# Reading a minibinder's interface with O-acetyl-ADP-ribose deacetylase

The surface that this binder covers on O-acetyl-ADP-ribose deacetylase combines a helical stretch rich in charged and polar side chains with loops that mix small, polar, charged and hydrophobic residues. The binder, 70 residues long, meets it with two helices.

Target sequence: MERKINNTLITLIEGDITEIAADAIVNAANAALQLGAGVAGAIRRKGGSGIQDECDRIGGTYVGGAVITSGGNLKAKYVIHAVGPRMGEGDEDMKLESATINSLKLADEHKLKSIAFPAISTGIFGYPLPRCAKIMLGAAKKYLDGETSIQNVIFCLYGQSAYQEFKNALNDIF

Starting binder: MTREERERRRHALAELDRWAEFVRERGAKVKNPEERARIARHILRVFVREALHMGIPAAEAERIFNKYQN

Folding the sequences together gives this model.
């Protein structure tokens, strides 16, 4: 499923984000940048230990922030580690929006043409899928209304339920 | 406990096990024992917090993590 905003194509797919050959894929990271479970675990296993080495050199970032590493053995050239909120900590919507926008900013700063997002904070961090979809897609629309060299923003959803929620939100927002 | 809850729990435990093993493998490369212990304590805190959000009790998470530290 696709939508266009200015010169950028927004694409929804159902699949495994670690197999996406975008310039960067986004990791659903924790603030300590420890590659744990979920998307981060898959990146650890498939990308190799070098990504964790890079994360250790960075040391961490704040909730709502994002940092960039190489993609290691992944098809993607880079991993952008976006730190989404945990439900209950406060300001969750703003933090999720910030993590999404900061990831897009990093992609532009590195002259990347494509970036793939998972549903940030919906796994072990507890963010409800419908709310996640509205916040992330809204943030992408807001950023892409401005000037950018990004050509393709992919939302790679794990499972049909997540895909359907992002499809519903895309239709509502765009 | 439903079948779906059991499957999610089994998946969570497998994820934590693979993560704990990875932490041990990386810790083995740190020569200074005091530094290795400090790093392990930091990662255990992160590990337990993520396990709690996955519905795994802290004591169980600690047992999984520590299984690989011996």
């Amino acid at each position: 499923m696709e939508r266009k905003i200015n010169n950028t194509l927004i694409t929804l797919i159902e699949g495994d984000i670690t197999e996406i050959a975008a310039d960067a894929i986004v990791n659903a990271a924790n603030a300590a940048l420890q590659l744990g479970a979920g998307v981060a675990g898959a990146i650890r296993r498939k990308g190799g230990s070098g990504i964790q080495d890079e994360c250790d050199r960075i040391g961490g970032t704040y909730v709502g922030g994002a940092v960039i590493t190489s993609g290691g053995n992944l098809k993607a050239k880079y991993v952008i580690h976006a730190v989404g909120p945990r439900m209950g900590e406060g300001d969750e919507d703003m933090k999720l929006e910030s993590a999404t926008i900061n990831s897009l900013k990093l992609a532009d700063e590195h002259k990347l043409k494509s970036i793939a997002f998972p549903a940030i904070s919906t796994g072990i961090f507890g963010y409800p899928l419908p709310r996640c979809a509205k916040i992330m897609l809204g943030a992408a629309k807001k950023y892409l209304d401005g000037e950018t060299s990004i050509q393709n923003v992919i939302f790679c959803l794990y499972g049909q339920s997540a895909y359907q929620e992002f499809k519903n939100a895309l239709n509502d927002i765009f | 406990m439903t079948r779906e809850e059991r499957e999610r729990r089994r998946h969570a435990l497998a994820e934590l096990d693979r993560w704990a093993e990875f932490v041990r493998e990386r810790g083995a490369k740190v020569k200074n024992p005091e530094e290795r212990a400090r790093i392990a304590r930091h990662i255990l805190r992160v590990f337990v917090r993520e396990a709690l959000h996955m519905g795994i009790p802290a004591a169980e998470a600690e047992r999984i993590f520590n299984k690989y530290q011996n």

All structures and binding effects here are computed rather than measured, so they may be mistaken. Every swap is in the binder, and each mutant is compared with the current lead, the best design so far.

## 1. E50M

Is E50M a good idea or a bad idea for binding? A bad idea: predicted binding drops sharply.

In the starting design, E50 on helix 2 forms a hydrogen bond with target N30 and a salt bridge with target R86. Methionine is uncharged and a poor hydrogen-bond partner, which may be why the mutant cannot be placed reliably on the target.

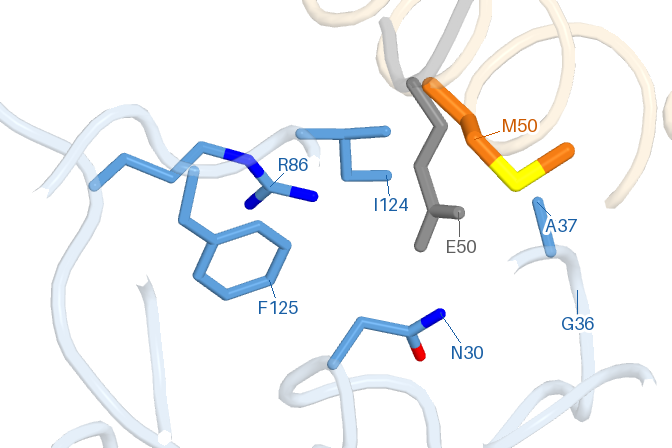
E50M is laid onto the earlier pose, with the old side chain gray, the new one orange and target residues, including N30 and R86, blue. Dashes in these pictures mark polar contacts in a single prediction; the text counts only contacts that most of the models share.

## 2. E50Y

Compared with the current lead, does E50Y improve binding? No, it is predicted to decline steeply.

Tyrosine can form hydrogen bonds, but its bulky ring would put the polar group elsewhere and offers target R86 no negative charge. No dependable binding position emerges, suggesting that a hydroxyl cannot stand in for the carboxylate.

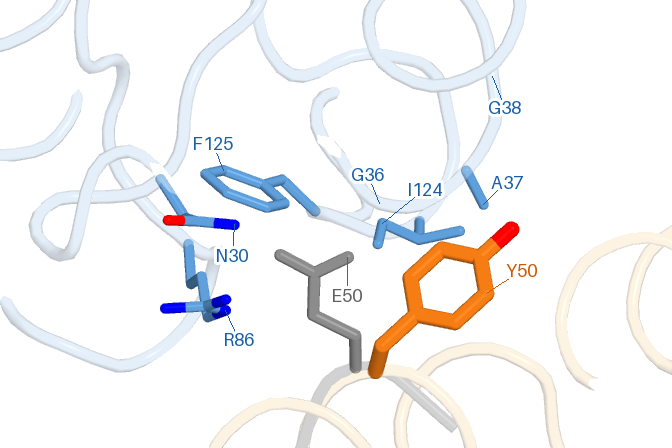
E50Y is overlaid on the earlier pose near target N30, R86, I124 and F125.

## 3. F22I

Does F22I leave binding better or worse? Far worse, by prediction.

F22 on helix 1 rests against target R44, S49 and Q52. Shorter, branched isoleucine probably cannot cover this patch as a flat ring does, though the mutant's own contacts are uncertain.

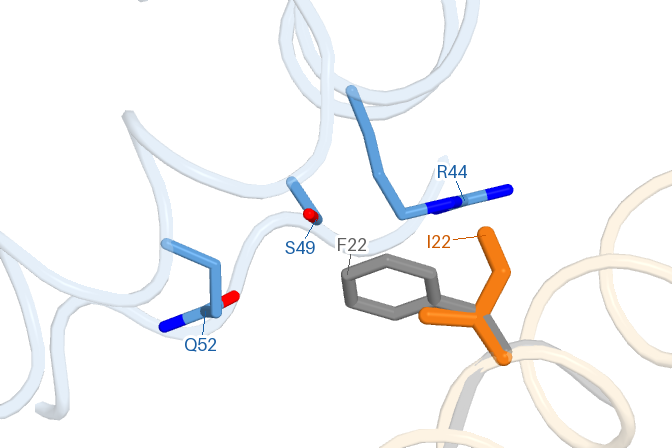
F22I is overlaid on the earlier pose beside target R44, S49 and Q52.

## 4. W19S and R26K

Do W19S and R26K together cost anything in binding? Yes, much of the predicted binding is lost.

On helix 1, W19 lies against target G36, while R26 touches target Q52 and forms salt bridges with D53 and D56. Serine removes a large ring, and lysine keeps the charge but has fewer ways to hydrogen-bond. The mutant has no convincing placement, and this pair alone cannot separate the effects.

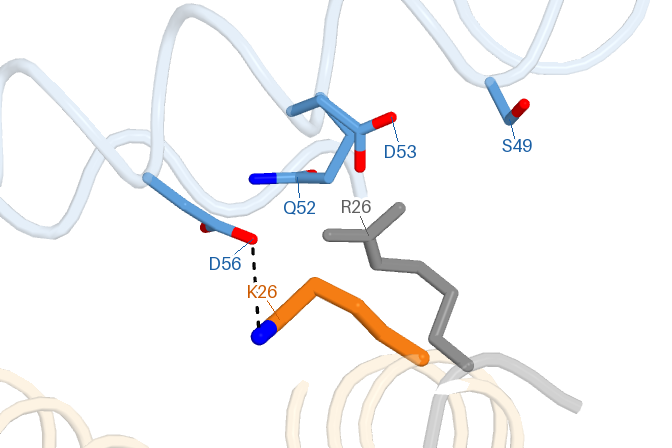
R26K is shown with target S49, Q52, D53 and D56.

## 5. H53L

Would the H53L mutant bind better or worse than the current lead? Better, in the prediction, and it becomes the lead.

H53 on helix 2 hydrogen-bonds to target R86 and sits against R86 and I124. Leucine gives up the hydrogen bond, keeps both neighbors and also reaches target F125. Binder V46 gains contact with target Q34 as well. A fuller hydrophobic fit seems to outweigh the lost bond.

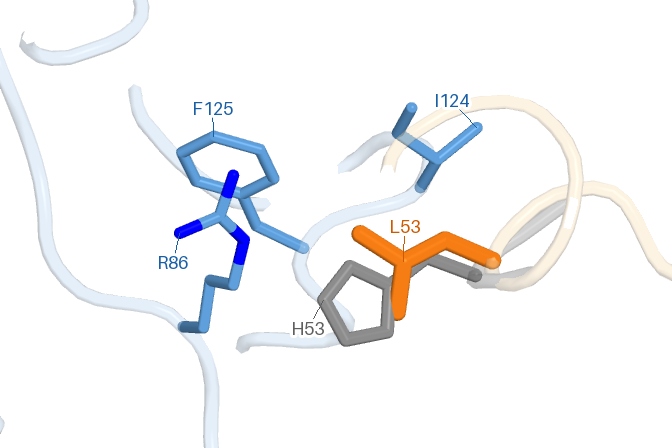
H53L is shown with target R86, I124 and F125.

## 6. W19M and E50F

Is pairing W19M with E50F a good idea? No, modelled binding falls a long way.

In the current lead, W19 still covers target G36, and E50 hydrogen-bonds to target N30 while leaning on I124. Methionine lacks tryptophan's broad face, and phenylalanine cannot make that hydrogen bond. Either change could explain why no reliable complex appears.

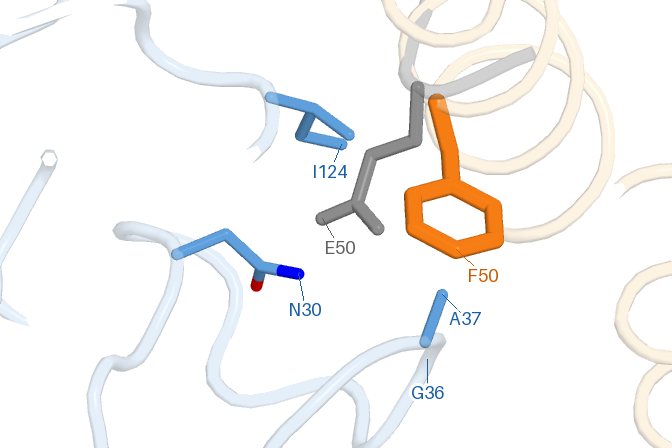
E50F is overlaid on the earlier pose near target N30, G36, A37 and I124.

## 7. E15I

Does E15I improve on the current lead? No, computed binding declines greatly.

E15 on helix 1 touches target A37, hydrogen-bonds to the backbone of target G38 and forms a salt bridge with target R45. Isoleucine can supply neither polar interaction, a likely reason that the mutant finds no clear seat.

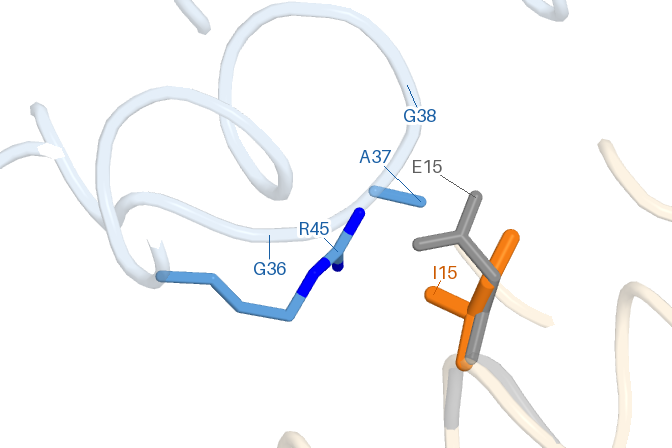
E15I is overlaid on the earlier pose beside target G36, A37, G38 and R45.

## 8. R26S

Is binding better or worse after R26S? It is expected to be much worse.

R26 reaches along target Q52 to the acidic D53 and D56. Serine, short and neutral, makes no lasting contact with the target. Losing the salt bridges probably accounts for much of the drop.

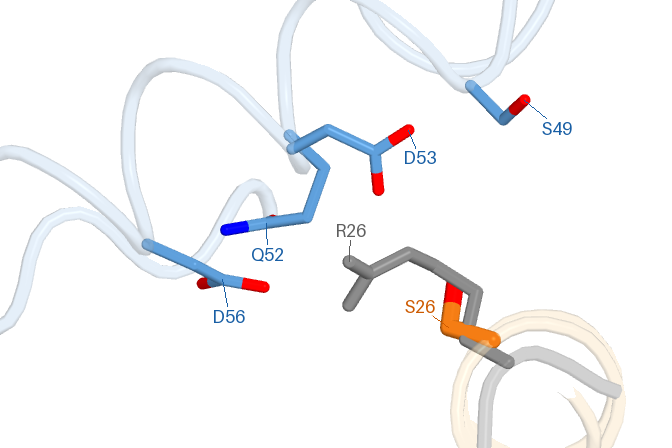
R26S is shown with target S49, Q52, D53 and D56.

## 9. W19S

Does W19S alone carry a cost? Yes, a large loss of binding is predicted.

Target G36 has no side chain, so the flat ring of binder W19 can lie close to the loop's backbone. Serine presumably leaves that surface uncovered, and the binder's position becomes uncertain. This swap could suffice to explain mutant 4, leaving the effect of R26K unknown.

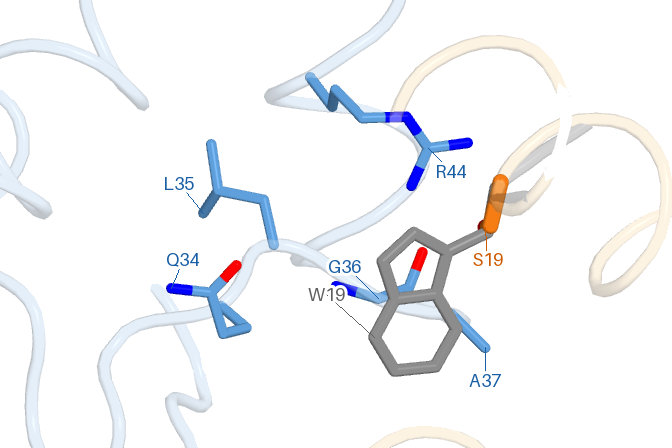
W19S is overlaid on the earlier pose near target L35, G36 and R44.

## 10. R18W and W19T

Would a mutant with R18W and W19T bind better or worse? Far worse than the current lead, as modelled.

R18 on helix 1 lies against target R45, positive beside positive. Tryptophan removes that repulsion but adds bulk, while threonine takes away the ring over target G36. No trustworthy arrangement results. Given W19S, losing the ring is a plausible cause, but R18W is not tested alone.

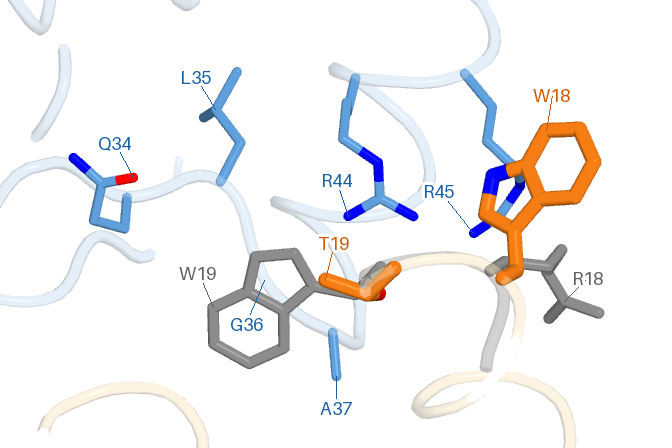
R18W and W19T are overlaid on the earlier pose near target G36, R44 and R45.

## 11. E15F and L53R

E15F with L53R: good idea or bad? Bad, as predicted affinity drops heavily.

Phenylalanine cannot reproduce E15's polar links to target G38 and R45. Arginine replaces the leucine that lies against target I124 and F125, and would bring a positive charge near target R86. Both swaps may hurt, although the mutant's contacts cannot be established.

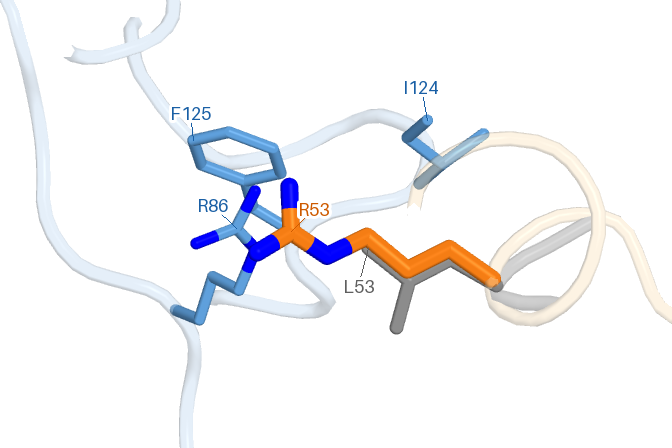
L53R is overlaid on the earlier pose beside target R86, I124 and F125.

## 12. R26Q and L53R

Does binding improve with R26Q and L53R? No, the prediction is a severe decline.

Glutamine is polar but cannot form salt bridges with target D53 and D56, and L53R again risks repelling target R86. With no settled placement and neither swap tested singly, the loss cannot be divided between them.

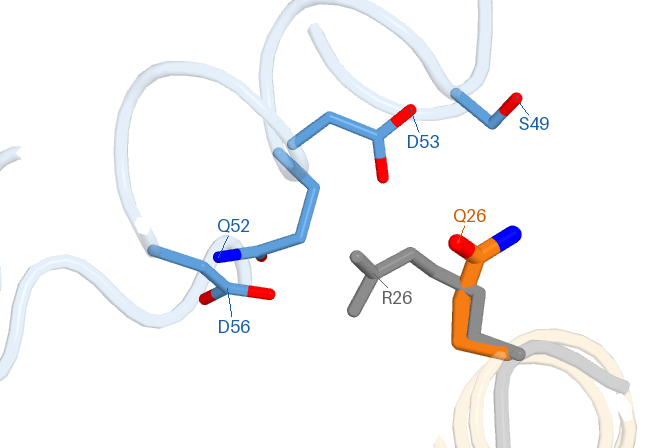
R26Q is overlaid on the earlier pose near target Q52, D53 and D56.

## 13. R18D and R49E

Do R18D and R49E leave binding better or worse? Better, by prediction, and both join H53L in the current lead.

Before the swaps, binder R18 faces target R45, and binder R49 on helix 2 faces target R86. Now D18 forms salt bridges with target R44 and R45, and E49 forms one with target R86. Turning repulsion into attraction likely explains the gain, though each swap's share is unknown.

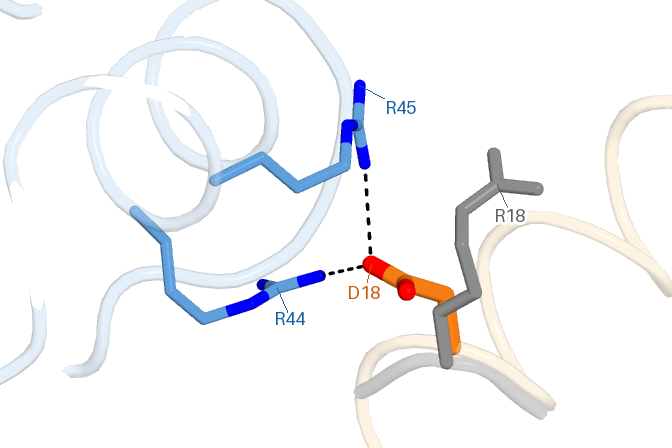
R18D is shown with target R44 and R45.

## 14. R24G

Does R24G cost any binding? No, it gains predicted binding and is carried forward.

Position 24 on the binder's first helix makes no persistent target contact as either arginine or glycine. The contacts do not explain this gain, and glycine usually makes a helix less stable.

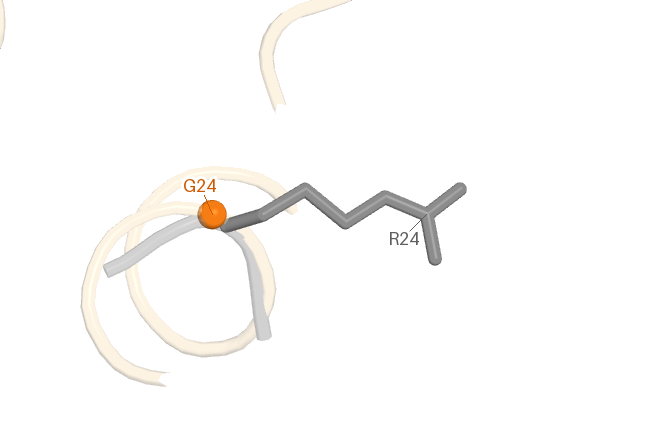
R24G is shown with no target residue close enough to draw.

## 15. H42Y and V46Y

Would H42Y with V46Y bind better or worse than the current lead? Worse, as computed, so neither is kept.

On helix 2, H42 only grazes target A32, and Y42 brushes target A32, Q34 and G59 just as lightly. V46 rests on target Q34, whereas Y46 lies on A32. Elsewhere, binder E50 gains a hydrogen bond to the backbone of target A37, and binder M54 gains contact with that residue. The larger rings may disturb the fit around target Q34, but the contacts give no clear explanation.

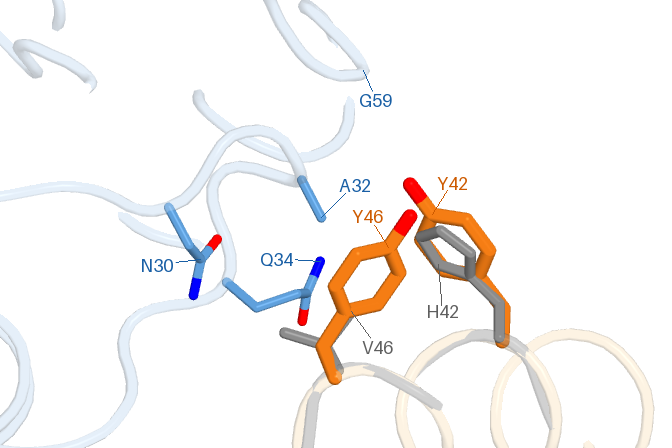
H42Y and V46Y are shown with target N30, A32, Q34 and G59.

## What this target wants

The best design is mutant 14, carrying R18D, R24G, R49E and H53L. It is predicted to bind far better than the start, with a confidently modelled interface.

Final binder: MTREERERRRHALAELDDWAEFVGERGAKVKNPEERARIARHILRVFVEEALLMGIPAAEAERIFNKYQN

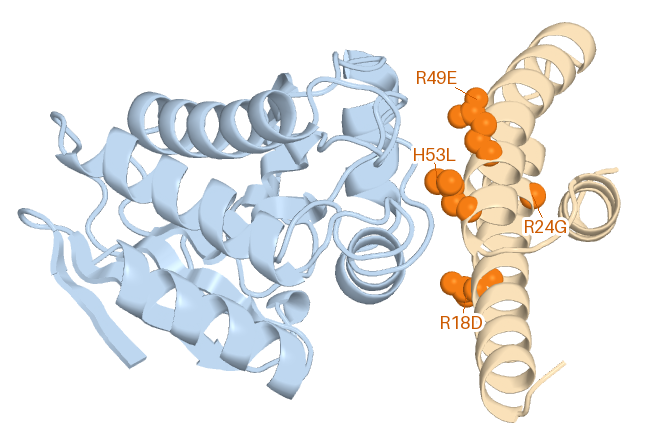
The final complex shows the target in pale blue and the binder in pale orange, with side chains that differ from the start as orange spheres.

On the binder's first helix, the predictions favor acidic residues at 15 and 18 facing the target's R44 and R45 patch, and arginine at 26 facing target D53 and D56. Between them they favor broad aromatic rings: tryptophan at 19 over target G36, and phenylalanine at 22 against target R44, S49 and Q52.

On the second helix, they favor glutamate at 49 for target R86, glutamate at 50 for target N30, and leucine at 53 against target I124 and F125. Binder I43 and V46 add nonpolar contact with target Q34, as does binder M54 with target I124.

The predictions argue against shrinking the aromatic rings, removing the charge at 15, 26 or 50, placing positive side chains opposite the target's arginines, or putting tyrosines at 42 and 46 together.